User: The target is a PepSY domain-containing protein from a Chloroflexota bacterium: MISRERAIEIARAEIENQGVMSLEGRDTVAEVDGDELHVYFPISDSKNRGGEPHVRISLAGGEVTDVRYTQ

The starting nanobody, numbered sequentially, is: DVQLVESGGGLVQPGGSLRLSCAASGDTYIQLGRGWYRQAPGKQRELVATIDRFGNTNYADSVKGRFTISRDNAKNTVYLQMNSLRPEDTAVYYCNALFRAYKNIAFRYWGQGTLVTVSS

Here is the predicted structure of the unmutated complex.
């Protein structure tokens, strides 16, 4: 089992490693979904729009199980 | 941590009304917002209504004019008044809360849900 805080660190690193979208100017929201943590990064500045990164991480072992970029 | 408990679901005839309640307990951190979502069998969970910490509300088009979200801060409870109910409103209704944990990190919590059945 890993902590929610550790899972958030893993999620941030995965998005930075993929290099598709910057986390600058974004909030972090996390919610537990079964044995996974769903982490996503909405834009802090409500005036901007655009896709947002979504990551799912296993809380058992810290494995990234899904990465999506929504509109 | 935070726990959310919904109540008020049940069976109601078309055209009827129900009032859902969602009581929050646990940490007293800053609440950024509260909301109601619903999920009908075989469908994705959809937004119904939200209320932010300043009292601003937002509603799905399908419920505007029929549903009203409100908040009682003293009881740490949000309500969903559902009027003019239709069979398509049948779903499990979930409340949620978004709390600021620290800086720009927030945690979202969900209740276990309450079933609303509108039987024609």
């Amino acid at each position: 089992m890993i902590s929610r805080e550790r899972a958030i660190e893993i999620a941030r690193a995965e998005i930075e490693n993929q290099g598709v979208m910057s986390l600058e100017g974004r909030d972090t929201v996390a919610e537990v979904d079964g044995d996974e943590l769903h982490v996503y990064f909405p834009i802090s500045d409500s005036k901007n729009r655009g896709g947002e990164p979504h990551v799912r991480i296993s809380l058992a072992g810290g494995e990234v199980t899904d990465v999506r970029y929504t509109q | 941590d935070v726990q959310l408990v919904e109540s008020g679901g049940g069976l109601v005839q078309p055209g009827g009304s129900l009032r859902l309640s969602c009581a929050a307990s646990g940490d007293t951190y800053i609440q950024l917002g509260r909301g109601w979502y619903r999920q009908a069998p075989g469908k994705q969970r959809e937004l119904v209504a939200t209320i932010d910490r300043f009292g601003n509300t937002n509603y799905a088009d399908s419920v505007k004019g029929r549903f009203t979200i409100s908040r009682d801060n003293a009881k740490n409870t949000v309500y969903l008044q559902m009027n003019s109910l239709r069979p398509e409103d049948t779903a499990v209704y979930y409340c949620n809360a978004l709390f600021r944990a620290y800086k720009n990190i927030a945690f979202r919590y969900w209740g276990q849900g309450t079933l609303v059945t509108v039987s024609s």

Expert: Every structure and binding effect here is computed, not measured.

User: In the binder's CDR3, N104 touches target R26 and D27, while the backbones of N104 and A106 hydrogen-bond to target T28 and, for A106, A30. Is N104G+A106V a gain or a loss?

Expert: A predicted loss, so the starting design remains the baseline. No reliable pose emerges. Glycine's flexibility or valine's bulk might disturb the backbone pairing.

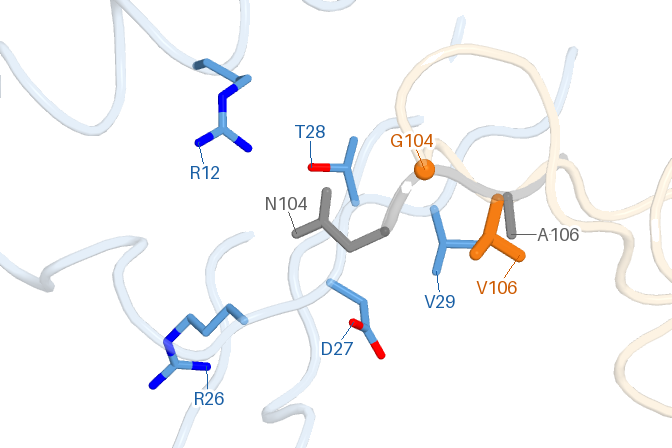
N104G+A106V near target R26, D27 and T28, with old side chains gray, new ones orange and target residues blue. Each close-up shows one of several predicted models, with close polar atoms joined by dashes; a bond that most other predictions lack is treated as absent in the text.

User: Binder Y102 grazes target E5. How does Y102F affect the bound state?

Expert: It looks essentially unaltered in the prediction, and the baseline stays. F102 makes no lasting contact, while binder L98 now meets target V29. The hydroxyl probably contributes little.

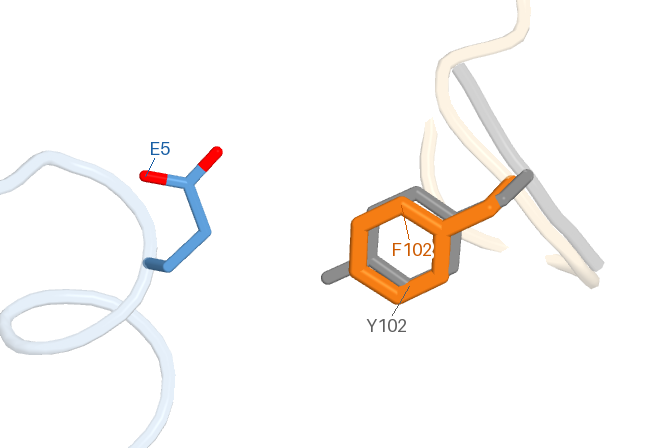
Y102F beside target E5.

User: Binder F54, in CDR2, has no regular target contact, and I105 rests on target T28. Does F54G+I105V weaken binding?

Expert: No, it is predicted to strengthen it, and becomes the baseline. The smaller V105 still rests on T28, and G54 stays uninvolved. The contacts don't explain the gain or single out either mutation.

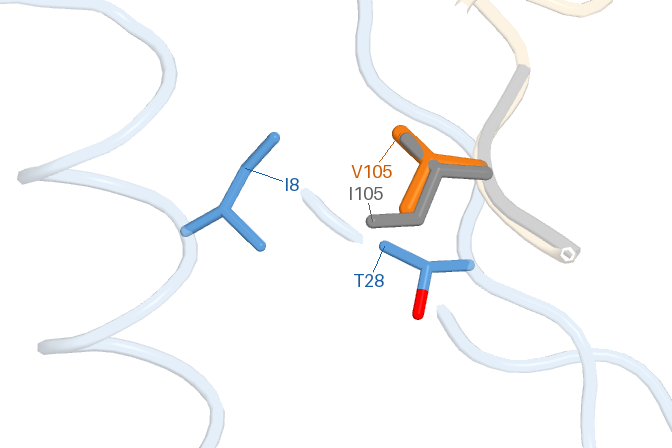
I105V with target I8 and T28.

User: Binder I30, in CDR1, sits off the interface, and Y102 now leans on target E5. Is I30K+Y102R a gain or a loss?

Expert: A computed gain, and both carry forward. R102 forms a salt bridge with E5, while K30 stays off the interface. Pairing opposite charges is the likely benefit, though this round doesn't isolate it.

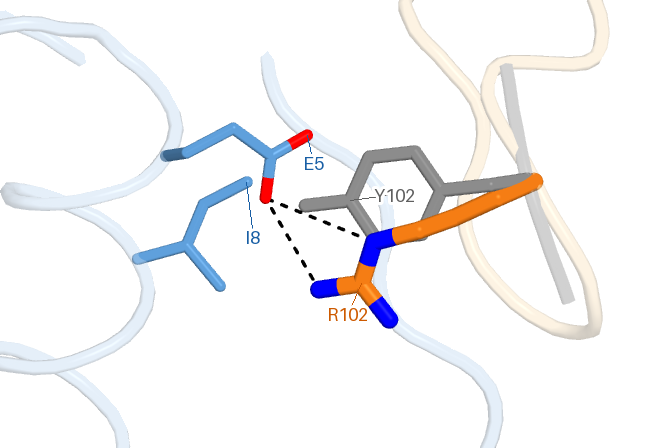
Y102R with target E5 and I8.

User: Binder Y109 hydrogen-bonds to target R4. What does Y109E do to the bound state?

Expert: It destabilises the modelled complex, so Y109 stays. E109 forms a salt bridge with R4, but binder V105 loses its packing on target T28. The charge pair may not make up for a shifted loop.

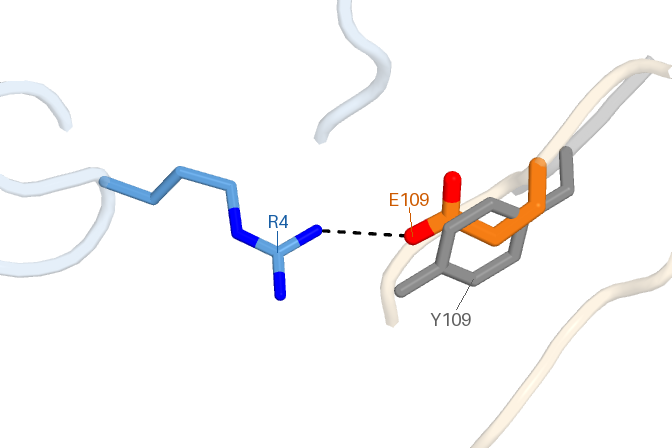
Y109E beside target R4.

User: Binder F107 lies against target R4, I8 and A30, and Y109 bonds to R4. Does F107W+Y109H weaken binding?

Expert: Yes, sharply in the prediction, and both are dropped. The complex has no dependable pose. Tryptophan may be too large for that space, but histidine could also be responsible.

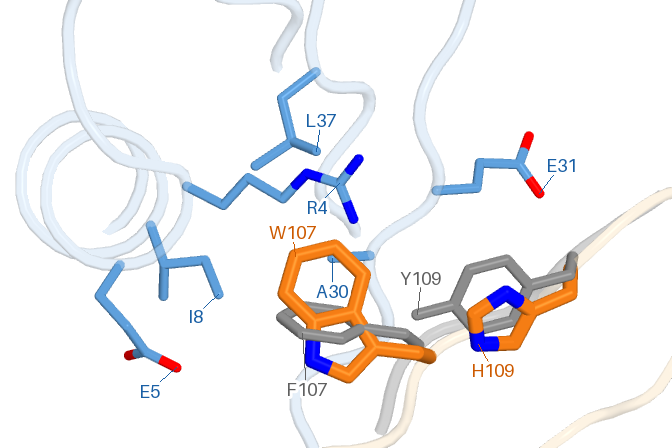
F107W+Y109H around target R4, I8 and A30.

User: Is F107L alone, replacing that ring against target R4, I8 and A30, a gain or a loss?

Expert: An expected loss, leaving the baseline unchanged. L107 reaches only A30. Leucine is hydrophobic too, but probably lacks the broad face needed to cover the patch.

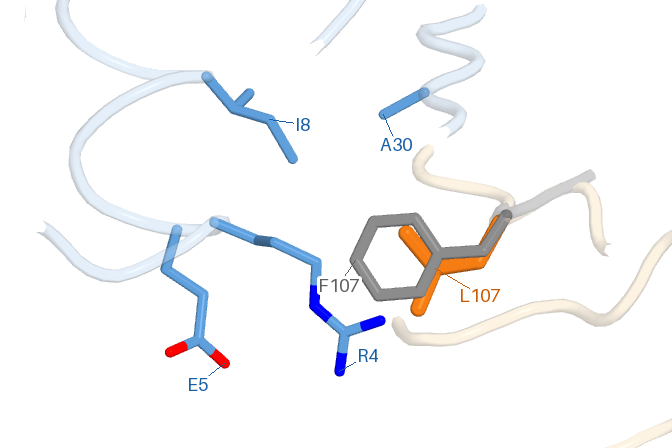
F107L with target R4, I8 and A30.

User: How does Y109I, replacing the tyrosine bonded to target R4, affect the bound state?

Expert: It is predicted to destabilise it, so tyrosine stays. I109 cannot offer a side-chain hydrogen bond and makes no sustained contact. Since glutamate also falls short, tyrosine's shape may matter alongside its hydroxyl.

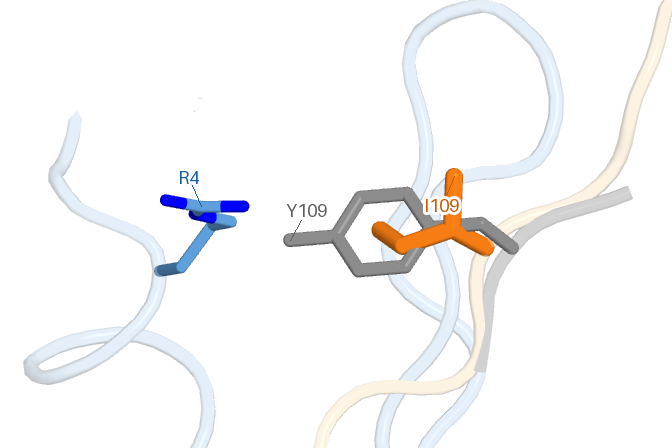
Y109I beside target R4.

User: Binder A106 pairs with the backbone of target T28 and A30, and F107 covers R4, I8 and A30. Does A106S+F107E weaken binding?

Expert: Yes, by the computation, and neither is kept. S106 preserves the pairing, while E107 trades the ring's packing for a salt bridge with R4. That is probably a poor exchange, although serine may contribute.

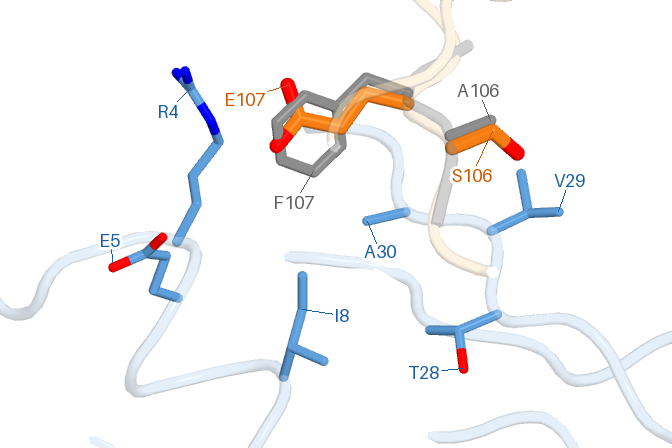
A106S+F107E with target R4, I8, T28 and A30.

User: Binder R108 pairs with the backbone of target A30 and hydrogen-bonds to Y40. Is R108N a gain or a loss?

Expert: A predicted gain, making it the new baseline. N108 keeps the backbone bond and hydrogen-bonds to target E31 in place of Y40. A short, neutral amide may fit this strand better than a long, flexible arginine.

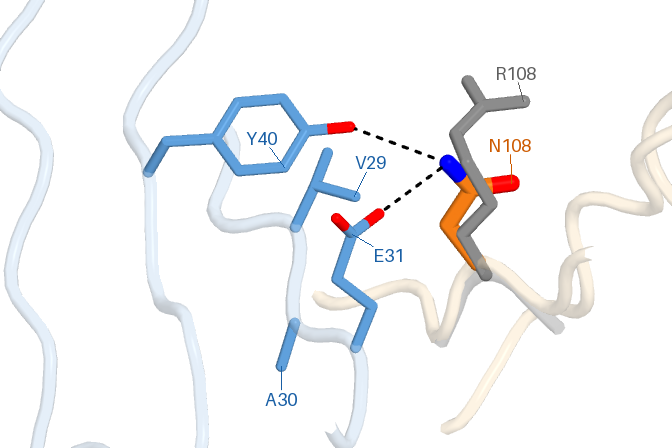
R108N with target A30, E31 and Y40.

User: What does F107Y do to the bound state, given the phenylalanine's contacts with target R4, I8 and A30?

Expert: It stabilises the modelled complex and joins the baseline. Y107 packs against R4 and A30, though no longer I8, and binder N108 now presses against target E31. Keeping a ring while subtly reseating the loop may explain it; the hydroxyl shows no bond to the target.

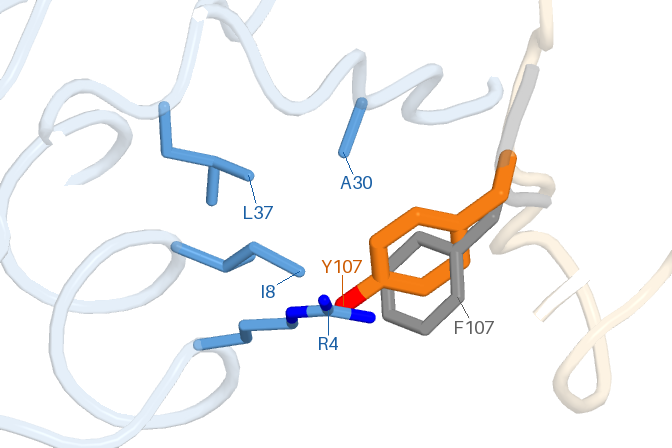
F107Y among target R4, I8, A30 and L37.

User: Binder A106 pairs with target T28 and A30. N108 now bonds to A30, E31 and Y40, and packs against E31. Does A106S+N108H weaken binding?

Expert: Yes, the predicted drop is large, and the baseline holds. Both positions retain all their contacts, so these don't explain the loss, and either mutation could be responsible.

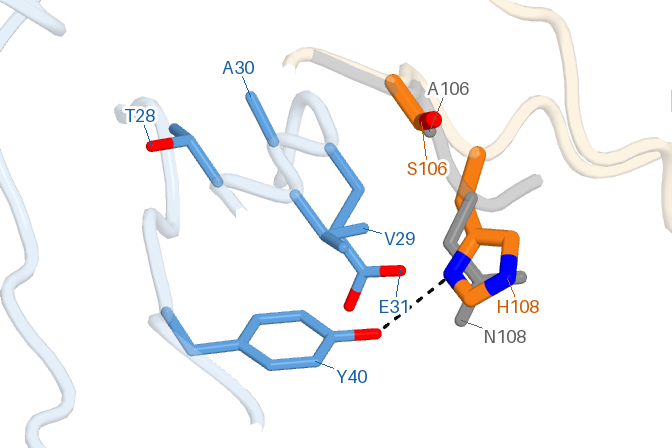
A106S+N108H along target T28, A30, E31 and Y40.

User: Is N108D, at that same binder position facing target A30, E31 and Y40, a gain or a loss?

Expert: A large computed loss, so N108 stays. No convincing pose forms. Aspartate is about asparagine's size, but lacks its side-chain hydrogen-bond donor and probably repels E31.

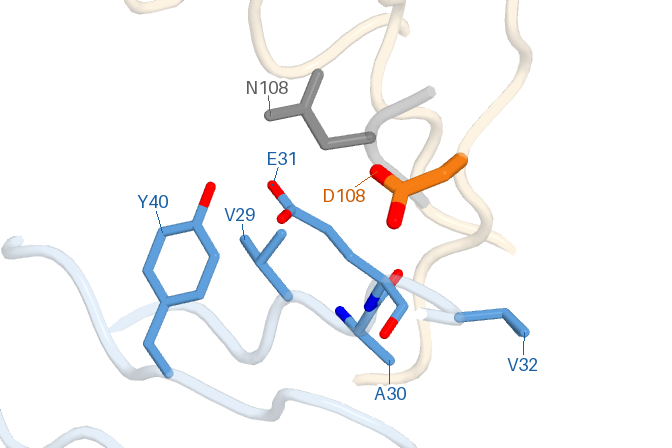
N108D near target A30, E31 and Y40.

User: Binder N108 engages target A30, E31 and Y40, while Y109 no longer has a regular contact. How does N108G+Y109S affect the bound state?

Expert: It is predicted to destabilise it greatly, and both are discarded. G108 keeps only the backbone bond to A30, and S109 makes no lasting contact. Losing the amide's interactions is a plausible cause, though removing tyrosine may also cost something.

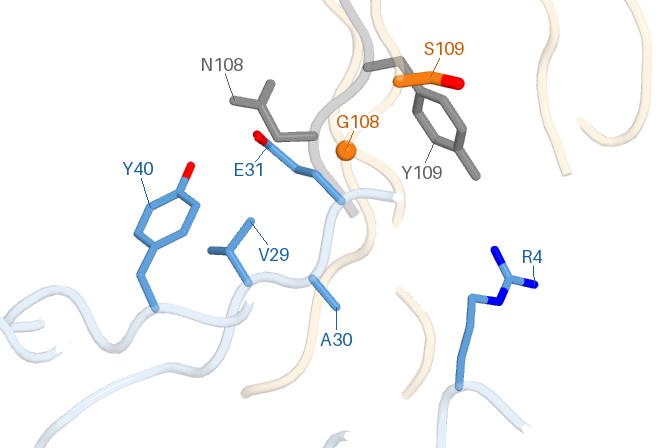
N108G+Y109S with target R4, A30, E31 and Y40.

User: Binder V105 now only brushes target I8 and T28. Does V105M weaken binding?

Expert: Yes, greatly in the prediction, so valine stays. M105 packs against both, but binder N108 loses its packing on target E31. The longer side chain may push the loop out of position.

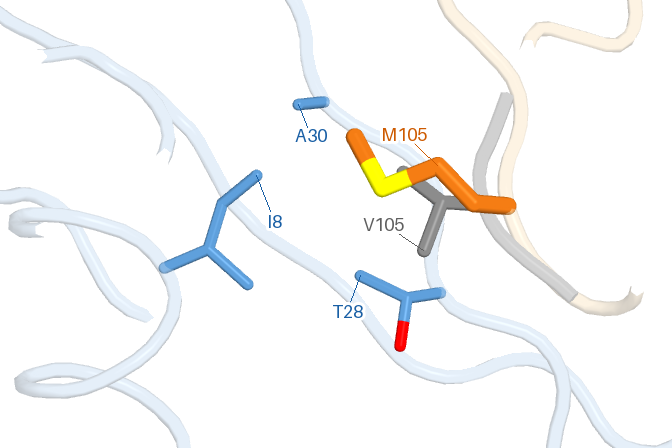
V105M with target I8, T28 and A30.

User: Binder A106 pairs with target T28 and A30, and Y107 lies on R4 and A30. Is A106S+Y107L a gain or a loss?

Expert: A large predicted loss, and neither carries forward. S106 keeps its pairing and binder Y109 regains its bond to R4, but L107 only skims R4 and A30. This echoes F107L and points to the missing ring, though serine's share is unknown.

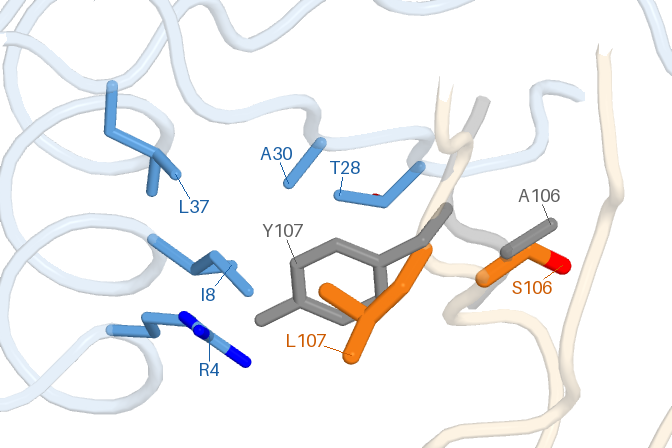
A106S+Y107L with target R4, T28 and A30.

User: Which design is best overall?

Expert: The baseline carrying I30K+F54G+Y102R+I105V+F107Y+R108N. It is predicted to bind far better than the start, with moderate confidence in the interface.

Its sequence is: DVQLVESGGGLVQPGGSLRLSCAASGDTYKQLGRGWYRQAPGKQRELVATIDRGGNTNYADSVKGRFTISRDNAKNTVYLQMNSLRPEDTAVYYCNALFRARKNVAYNYWGQGTLVTVSS

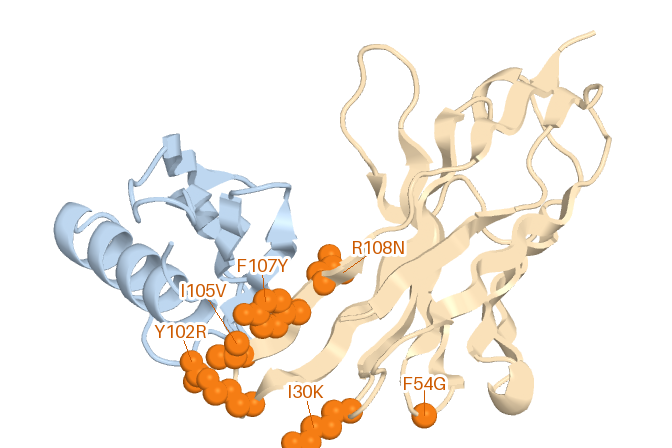
The final complex, with the target pale blue, the binder pale orange and the changed side chains as orange spheres.

User: What does this target want from a binder?

Expert: The predictions favor a CDR3 laid along the target's strand, with binder 104, 106 and 108 making backbone hydrogen bonds to T28 and A30. They favor a ring at 107, preferably tyrosine, against target R4 and A30, and asparagine at 108 for E31 and Y40. Around that core, binder R102 and D1 form salt bridges with target E5 and R4 respectively, and framework W110 hydrogen-bonds to E31.

They also favor keeping compact valine at 105, tyrosine at 109 and alanine at 106, though 106 never changes alone. They disfavor aspartate at 108, methionine at 105, leucine at 107, and trading a ring at 107 or 109 for a salt bridge with R4.